A binder for this site on the IraD/Gp25-like domain-containing protein from the TACK group faces a mixed surface. Nonpolar side chains lie among amides, histidines and charged groups across helices and loops, and they must be covered without leaving their polar neighbours short of partners.

Target sequence: MSLKSDLKLKFDEAGADLQVKDGDLQLAHEEENLAQAIVHRLMTDIGELEELGHPDYGSRLYDLLGQPNTEETRGLARTYVLEALSREPRIKEIVSVTVTPNSLDMNRIDIEIIVVPVGKRRPLTVFYSMLLEVV

Starting minibinder, 75 residues: GLTEAQERRLMANPLMRRQFARVKAEHGDEFSEAEIANILFEASNNVPPSASEDTARKIVEHFVRLASRMKARNQ

This is the structural model for those sequences.
């Protein structure tokens, strides 16, 4: 039994993936995967996976909880995103990271991330939003 | 969705095949099979081939929790 046939059959039976797609769909899947990987890395506090062998996976963004939404705090957020993404091997170039206050919730920052993936020519844009409110 | 190459790499790993079955059994009412495959693909980038079953499970559960949080944020 081929490994590819088992996975493909399960998706078809579930109805989730209806067709095998062309090269444009393959590019979309790879971009979605990297976008998700970026978000997962930002959502993980650095050190959280240390005992599982990954002391450097994650970000320092959680250090900003409880801080006011000032230009200084947003500057730190930008720095922490750059630090986290510098360790992502699927990123060839970080084009920009822009952090702005959310227009509807002043306890929230909006983060726009533009990167060029390894082996690709076009940029990928990822949006991530974070509350600064302490839980 | 995964590309065909990504699916092949994922399913070539016996640990990940077992984790796919487990996550489907435990979280299948929350996640589609396509969503589970995406979670496992990202988790597998952090699971060495020599990892114990327990280590693989813990890493996979971390990414399951992240995926669950992302769904909650979007609701």
């Amino acid at each position: 039994m081929s490994l590819k046939s088992d996975l493909k059959l399960k998706f078809d039976e579930a109805g989730a993936d209806l067709q095998v797609k062309d090269g444009d769909l393959q590019l979309a899947h790879e971009e979605e995967n990297l976008a998700q990987a970026i978000v997962h890395r930002l959502m993980t506090d650095i050190g959280e996976l240390e005992e599982l062998g990954h002391p450097d996976y994650g970000s320092r963004l959680y250090d900003l909880l409880g801080q006011p939404n000032t230009e200084e705090t947003r500057g730190l957020a930008r720095t922490y995103v750059l630090e986290a993404l510098s360790r992502e091997p699927r990123i060839k170039e970080i084009v920009s990271v822009t952090v702005t206050p959310n227009s509807l919730d002043m306890n929230r920052i909006d983060i726009e991330i533009i990167v060029v993936p390894v082996g690709k020519r076009r940029p990928l844009t990822v949006f991530y939003s974070m509350l600064l409110e302490v839980v | 969705g995964l590309t065909e190459a990504q699916e092949r790499r994922l399913m070539a790993n016996p640990l990940m095949r077992r984790q796919f079955a487990r996550v489907k059994a435990e979280h299948g009412d929350e996640f589609s099979e396509a969503e589970i495959a995406n979670i496992l693909f990202e988790a597998s980038n952090n699971v060495p081939p020599s990892a114990s079953e327990d280590t693989a499970r813990k890493i996979v559960e971390h990414f399951v929790r992240l995926a669950s949080r992302m769904k909650a944020r979007n609701q």

All structures and outcomes described here are computational predictions, untested by experiment. Each variant is made from, and compared with, the best design so far, called the working design. Substitutions are always in the binder.

## Variant 1: L2F

Swapping in L2F is predicted to weaken binding. Both leucine and phenylalanine at this N-terminal loop position only graze target H29 and N33, while neighbouring binder T3 loses its packing against target E30. The ring appears to disturb the loop without adding useful contact, and L2 stays.

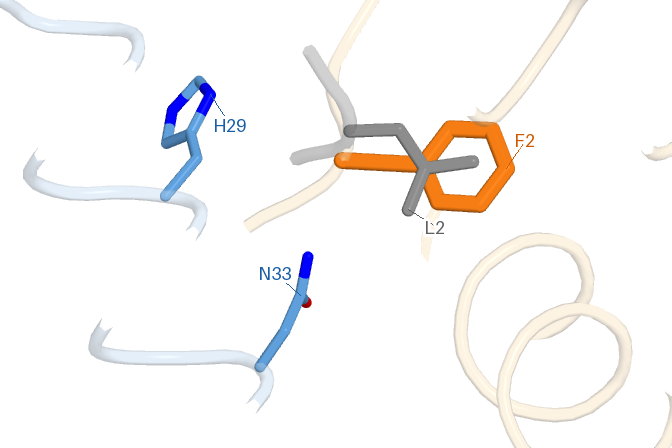
L2F near target H29 and N33, with the old side chain in gray, the new one in orange and target residues in blue. The close-ups each come from a single predicted structure, whose polar contacts are dashed; the discussion ignores those that don't recur across predictions.

## Variant 2: E7F and E42L

In the model, E7F with E42L seems to hurt binding severely. In the working design, E7 in helix 1 rests on target L7, while E42 in helix 3 contacts target A37 and forms a salt bridge with R90, close to the like-charged E88. The variant cannot be placed reliably, so contacts cannot show which hydrophobic replacement is responsible. Neither is kept.

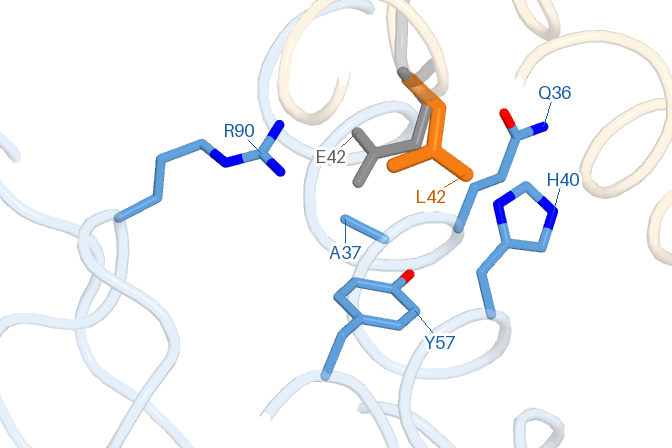
E42L laid onto the earlier pose, with target Q36, A37, H40, Y57 and R90.

## Variant 3: E7Y and E42M

With E7Y and E42M, predicted binding gets much worse. The same two carboxylates give way to a phenol and a flexible thioether, and again no dependable pose emerges. Their separate effects are unresolved, and both glutamates stay.

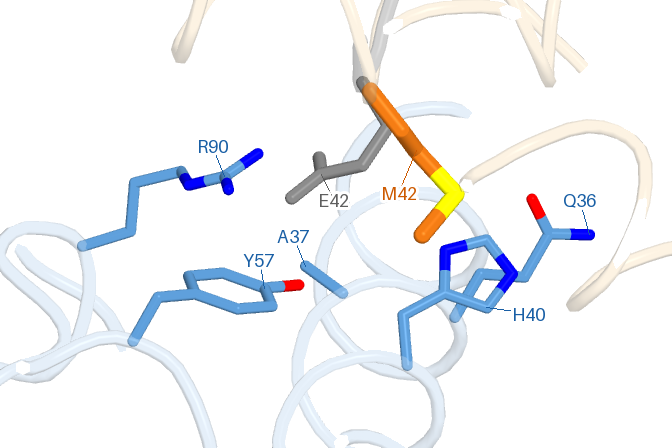
E42M laid onto the earlier pose, with target Q36, A37, H40, Y57 and R90.

## Variant 4: E4M

Computed against the working design, E4M is negative for binding. The helix 1 glutamate only brushes target K8, whereas methionine lies against target F11, G15 and Q19. Binder T3, however, loses contact with target E30. The new packing may come at the expense of the adjoining loop, and E4M is dropped.

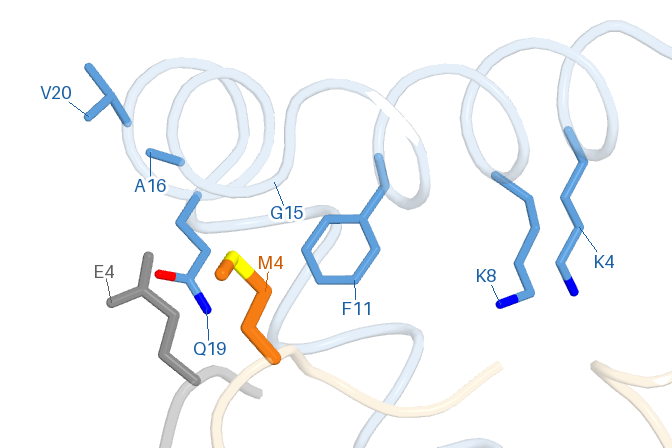
E4M with target K8, F11, G15 and Q19 among the surrounding residues.

## Variant 5: E7Y and A12L

Consider E7Y with A12L: modelled affinity is lowered. Tyrosine gives up the contact of E7 with target L7, and position 12, also in helix 1, has no consistent partner before or after. The binder shifts, moving its T3 from target E30 to H29, and the pair is discarded. The milder loss than in variant 3 suggests that E42M contributed there, although A12L clouds the comparison.

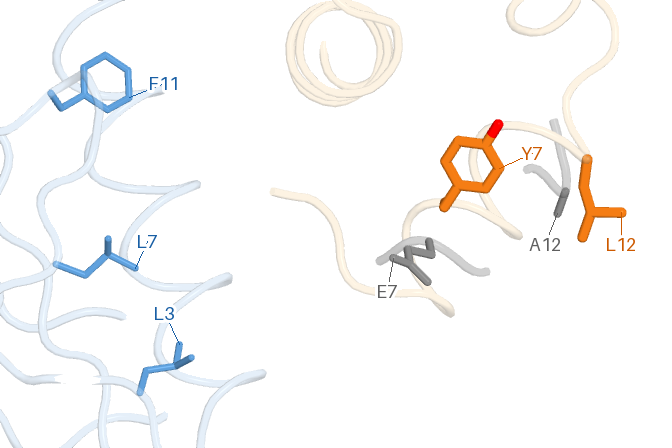
E7Y and A12L with target L3, L7 and F11.

## Variant 6: A34I

Introducing A34I is expected to leave a weaker binder. The helix 3 alanine skims target F11, but isoleucine holds no lasting contact, and binder E7 comes away from target L7. A bulkier, β-branched residue may fit this helical position poorly. A34 is retained.

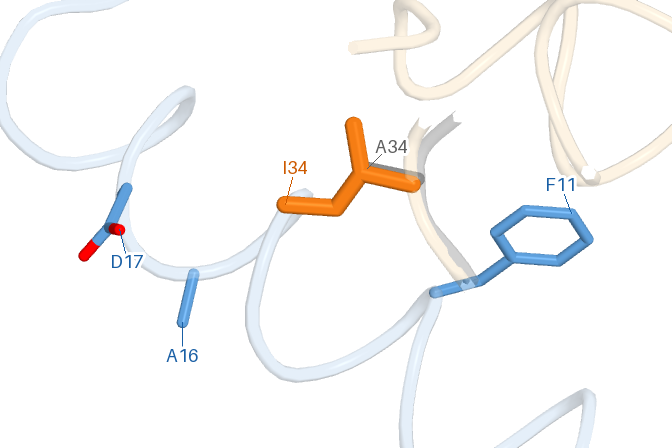
A34I with target F11, A16 and D17.

## Variant 7: H62E

H62E appears, by prediction, to hurt binding greatly. From helix 4, histidine hydrogen-bonds to target T44 and sits against T44, E48 and L49. The variant has no reliable pose, but glutamate would plausibly sacrifice the ring's packing and bring negative charge beside target E48. H62 stays.

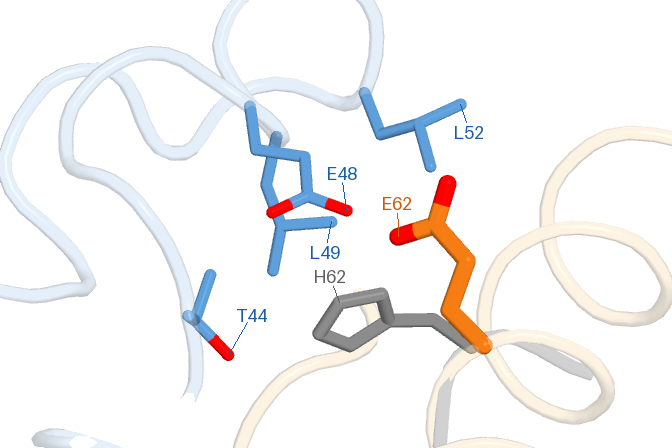
H62E laid onto the earlier pose, with target T44, E48, L49 and L52.

## Variant 8: T3S and K58R

For T3S with K58R, predicted binding gets better. In helix 4, arginine preserves the lysine's packing against target L52 and adds a salt bridge to E51. In the N-terminal loop, serine trades the threonine's contact with target E30 for a light touch on H29. The pose shifts, separating binder E7 from target L7 and binder E42 from the like charge of target E88. The salt bridge is a plausible contributor, but neither substitution is tested alone. Both enter the working design.

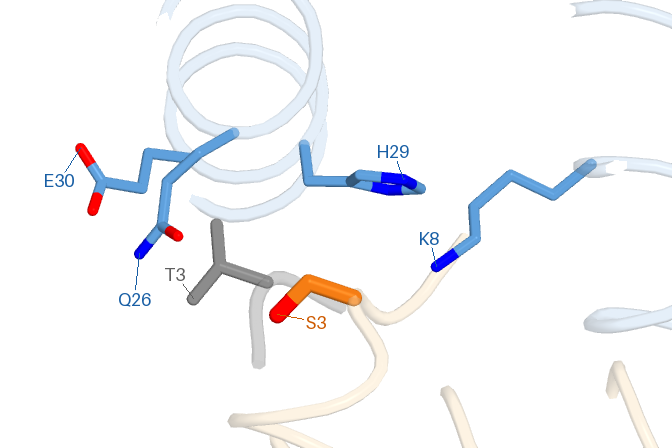
T3S with target K8, Q26, H29 and E30.

## Variant 9: N46L

The computed outcome of N46L is strongly positive for binding. This helix 3 position keeps its backbone hydrogen bond and packing with target H54, and leucine also reaches target Y57. A nonpolar side chain probably suits these two rings better than an amide does, and the exchange costs no hydrogen bond to the target. N46L is carried forward.

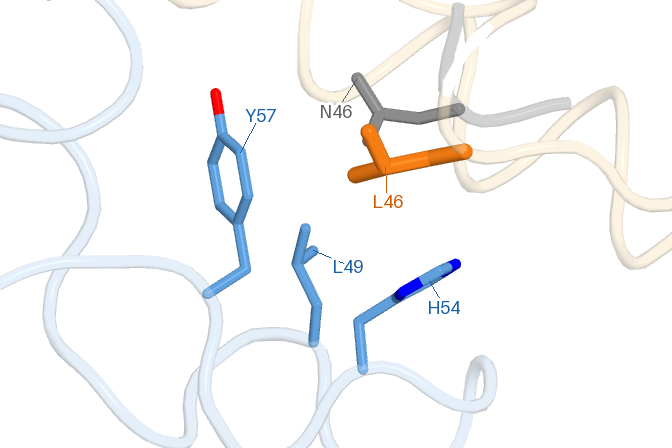
N46L with target L49, H54 and Y57.

## Variant 10: M70Q

Consider M70Q, for which predicted affinity is neither appreciably raised nor lowered. The helix 4 methionine lies against target V39 and M43. Glutamine keeps the M43 contact and hydrogen-bonds to target Q36 and H40, while binder S3 gains a hydrogen bond to target Q26. These gains may just offset the lost packing and the cost of desolvating an amide. The working design keeps M70.

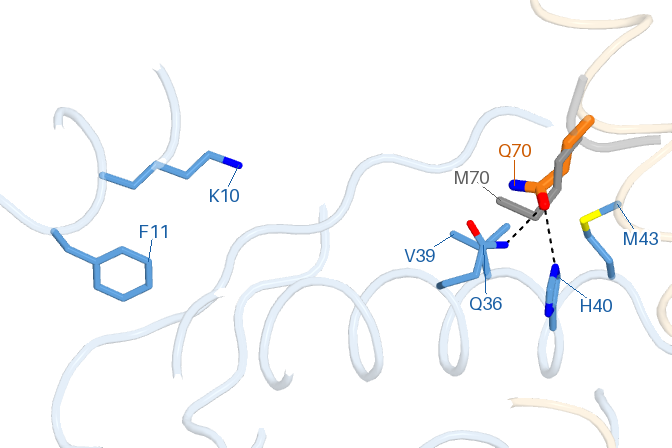
M70Q with nearby target residues, including Q36, V39, H40 and M43.

## Variant 11: L2T and K71Y

Swapping in L2T and K71Y gives a weaker predicted binder. Threonine settles against target Q26 and H29, where leucine made only glancing contact with H29 and N33. Position 71 in helix 4 has no steady partner as either residue. The binder moves, and its G1 backbone loses hydrogen bonds to target H29 and E32, which may outweigh the added packing. Neither substitution is kept.

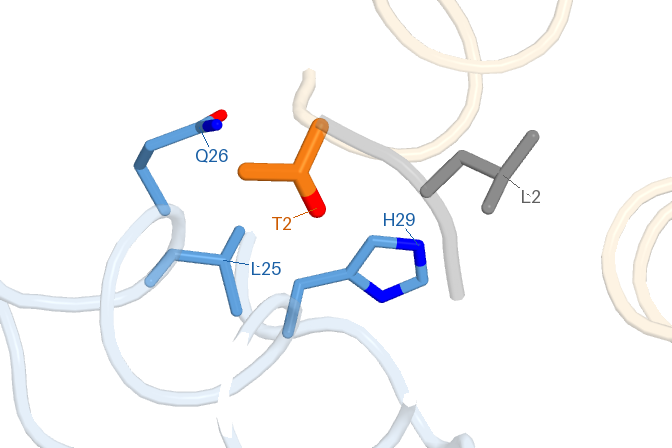
L2T with target L25, Q26 and H29, the old binder laid onto the new pose.

## Variant 12: N38W

As modelled, N38W seems to hurt binding. The helix 3 asparagine lightly touches target N33 and Q36, whereas tryptophan presses against E32 and Q36 and hydrogen-bonds to the latter. The pose changes, and binder G1 loses its backbone hydrogen bond to target E32. Accommodating the indole may cost more than its contacts return, and N38 stays.

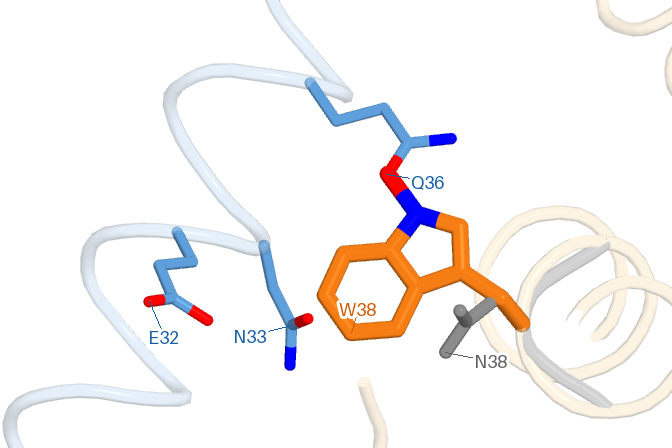
N38W with target E32, N33 and Q36, the old binder laid onto the new pose.

## Variant 13: E42H

When it comes to E42H, predicted binding improves. Glutamate contacts target A37 and H40 and pairs with R90. Histidine forgoes that salt bridge, keeps both packing contacts, extends to target N33 and Q36, and hydrogen-bonds to Q36. A compact polar ring appears to fit this helical face well, and the lost salt bridge alone is unlikely to explain variants 2 and 3. E42H joins the working design.

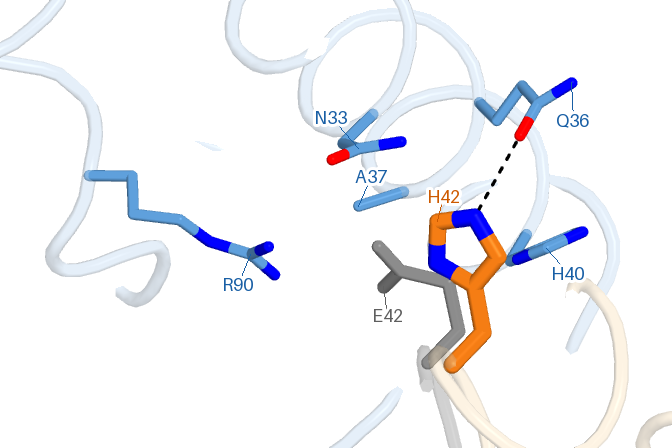
E42H with target N33, Q36, A37, H40 and R90.

## Variant 14: L2V and H42R

Computed against the working design, L2V with H42R is strongly negative for binding. Arginine hydrogen-bonds to target Q36 and H40 but lacks the histidine's packing against N33 and A37, and valine grazes only target H29. In the shifted pose, binder R58 gains packing against target E51, but hydrogen bonds are lost from binder G1 to target E32 and N33 and from binder Q6 to target N33. Either substitution could loosen the N-terminus, and both are dropped.

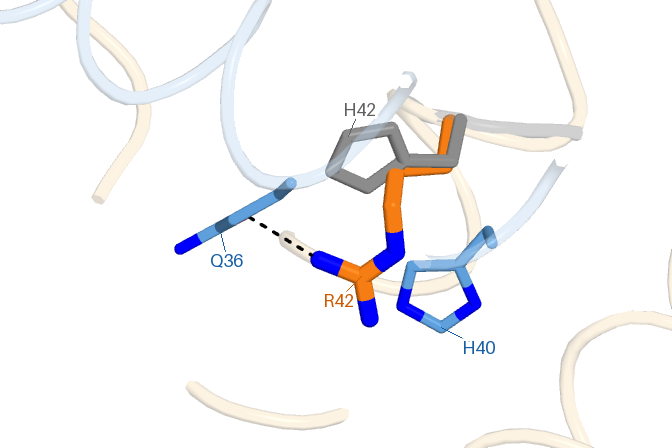
H42R with target Q36 and H40, the old binder laid onto the new pose.

## Variant 15: L66R

Consider L66R: expected affinity is sharply lowered. The helix 4 leucine covers target H40 and M43. Arginine keeps the M43 contact and forms a salt bridge with target E48, but leaves H40. As the pose shifts, binder F63 parts from target Y57 and binder R69 loses its hydrogen bond to target Y62. The ion pair apparently cannot repay the disrupted packing, and L66 is retained.

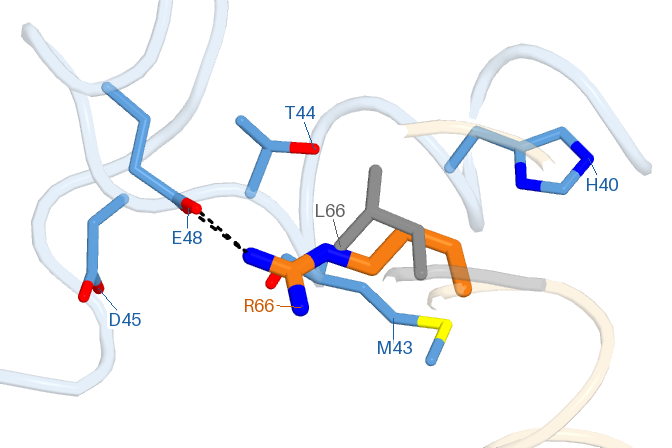
L66R with target H40, M43, T44, D45 and E48.

## Variant 16: I59H

Swapping in I59H is predicted to leave an about equally good binder. Histidine maintains this helix 4 position's contact with target L52 and adds packing and a hydrogen bond with H54, while binder F63 loses contact with target Y57. Gain and loss may cancel, and I59 stays.

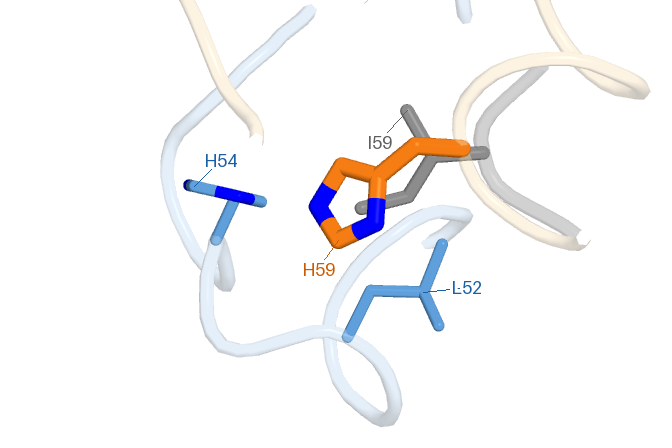
I59H with target L52 and H54.

## Final design and interface preferences

The best design overall is variant 13, which carries T3S, E42H, N46L and K58R. It is predicted to bind far better than the starting design, with a confidently modelled interface.

Final sequence: GLSEAQERRLMANPLMRRQFARVKAEHGDEFSEAEIANILFHASNLVPPSASEDTARRIVEHFVRLASRMKARNQ

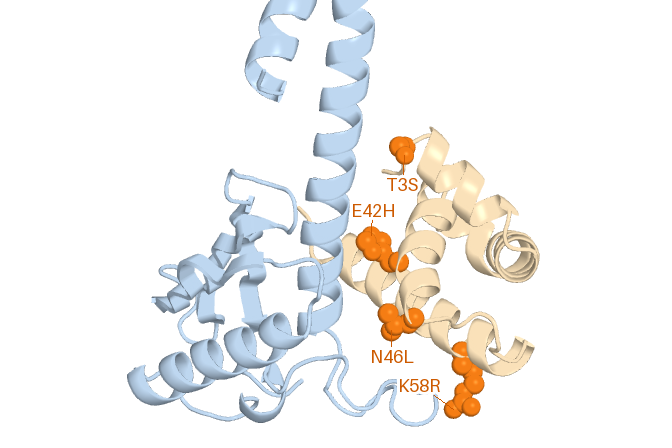
The final complex, with the target in pale blue, the binder in pale orange and side chains that differ from the start as orange spheres.

The predictions favor an interface carried by binder helices 3 and 4. In helix 3, they favor a compact polar ring at position 42, against target N33, Q36, A37 and H40, and leucine at position 46, against target H54 and Y57. In helix 4, they favor histidine at position 62, bonded to target T44, and a nonpolar residue at position 66 over target H40 and M43, flanked by binder F63 and R69. Arginine at position 58, paired with target E51, is favored in combination with serine at position 3. Positions 59 and 70 tolerate polar replacements that retain some packing and add hydrogen bonds, without clear benefit.

The predictions disfavor an acid at position 62, arginine at position 66, added bulk at positions 2, 34 and 38, and the tested variants with hydrophobic residues in helix 1. They also disfavor changes that break the hydrogen bonds from binder G1 to the target helix. New contacts are most promising when they leave these bonds and the central packing intact.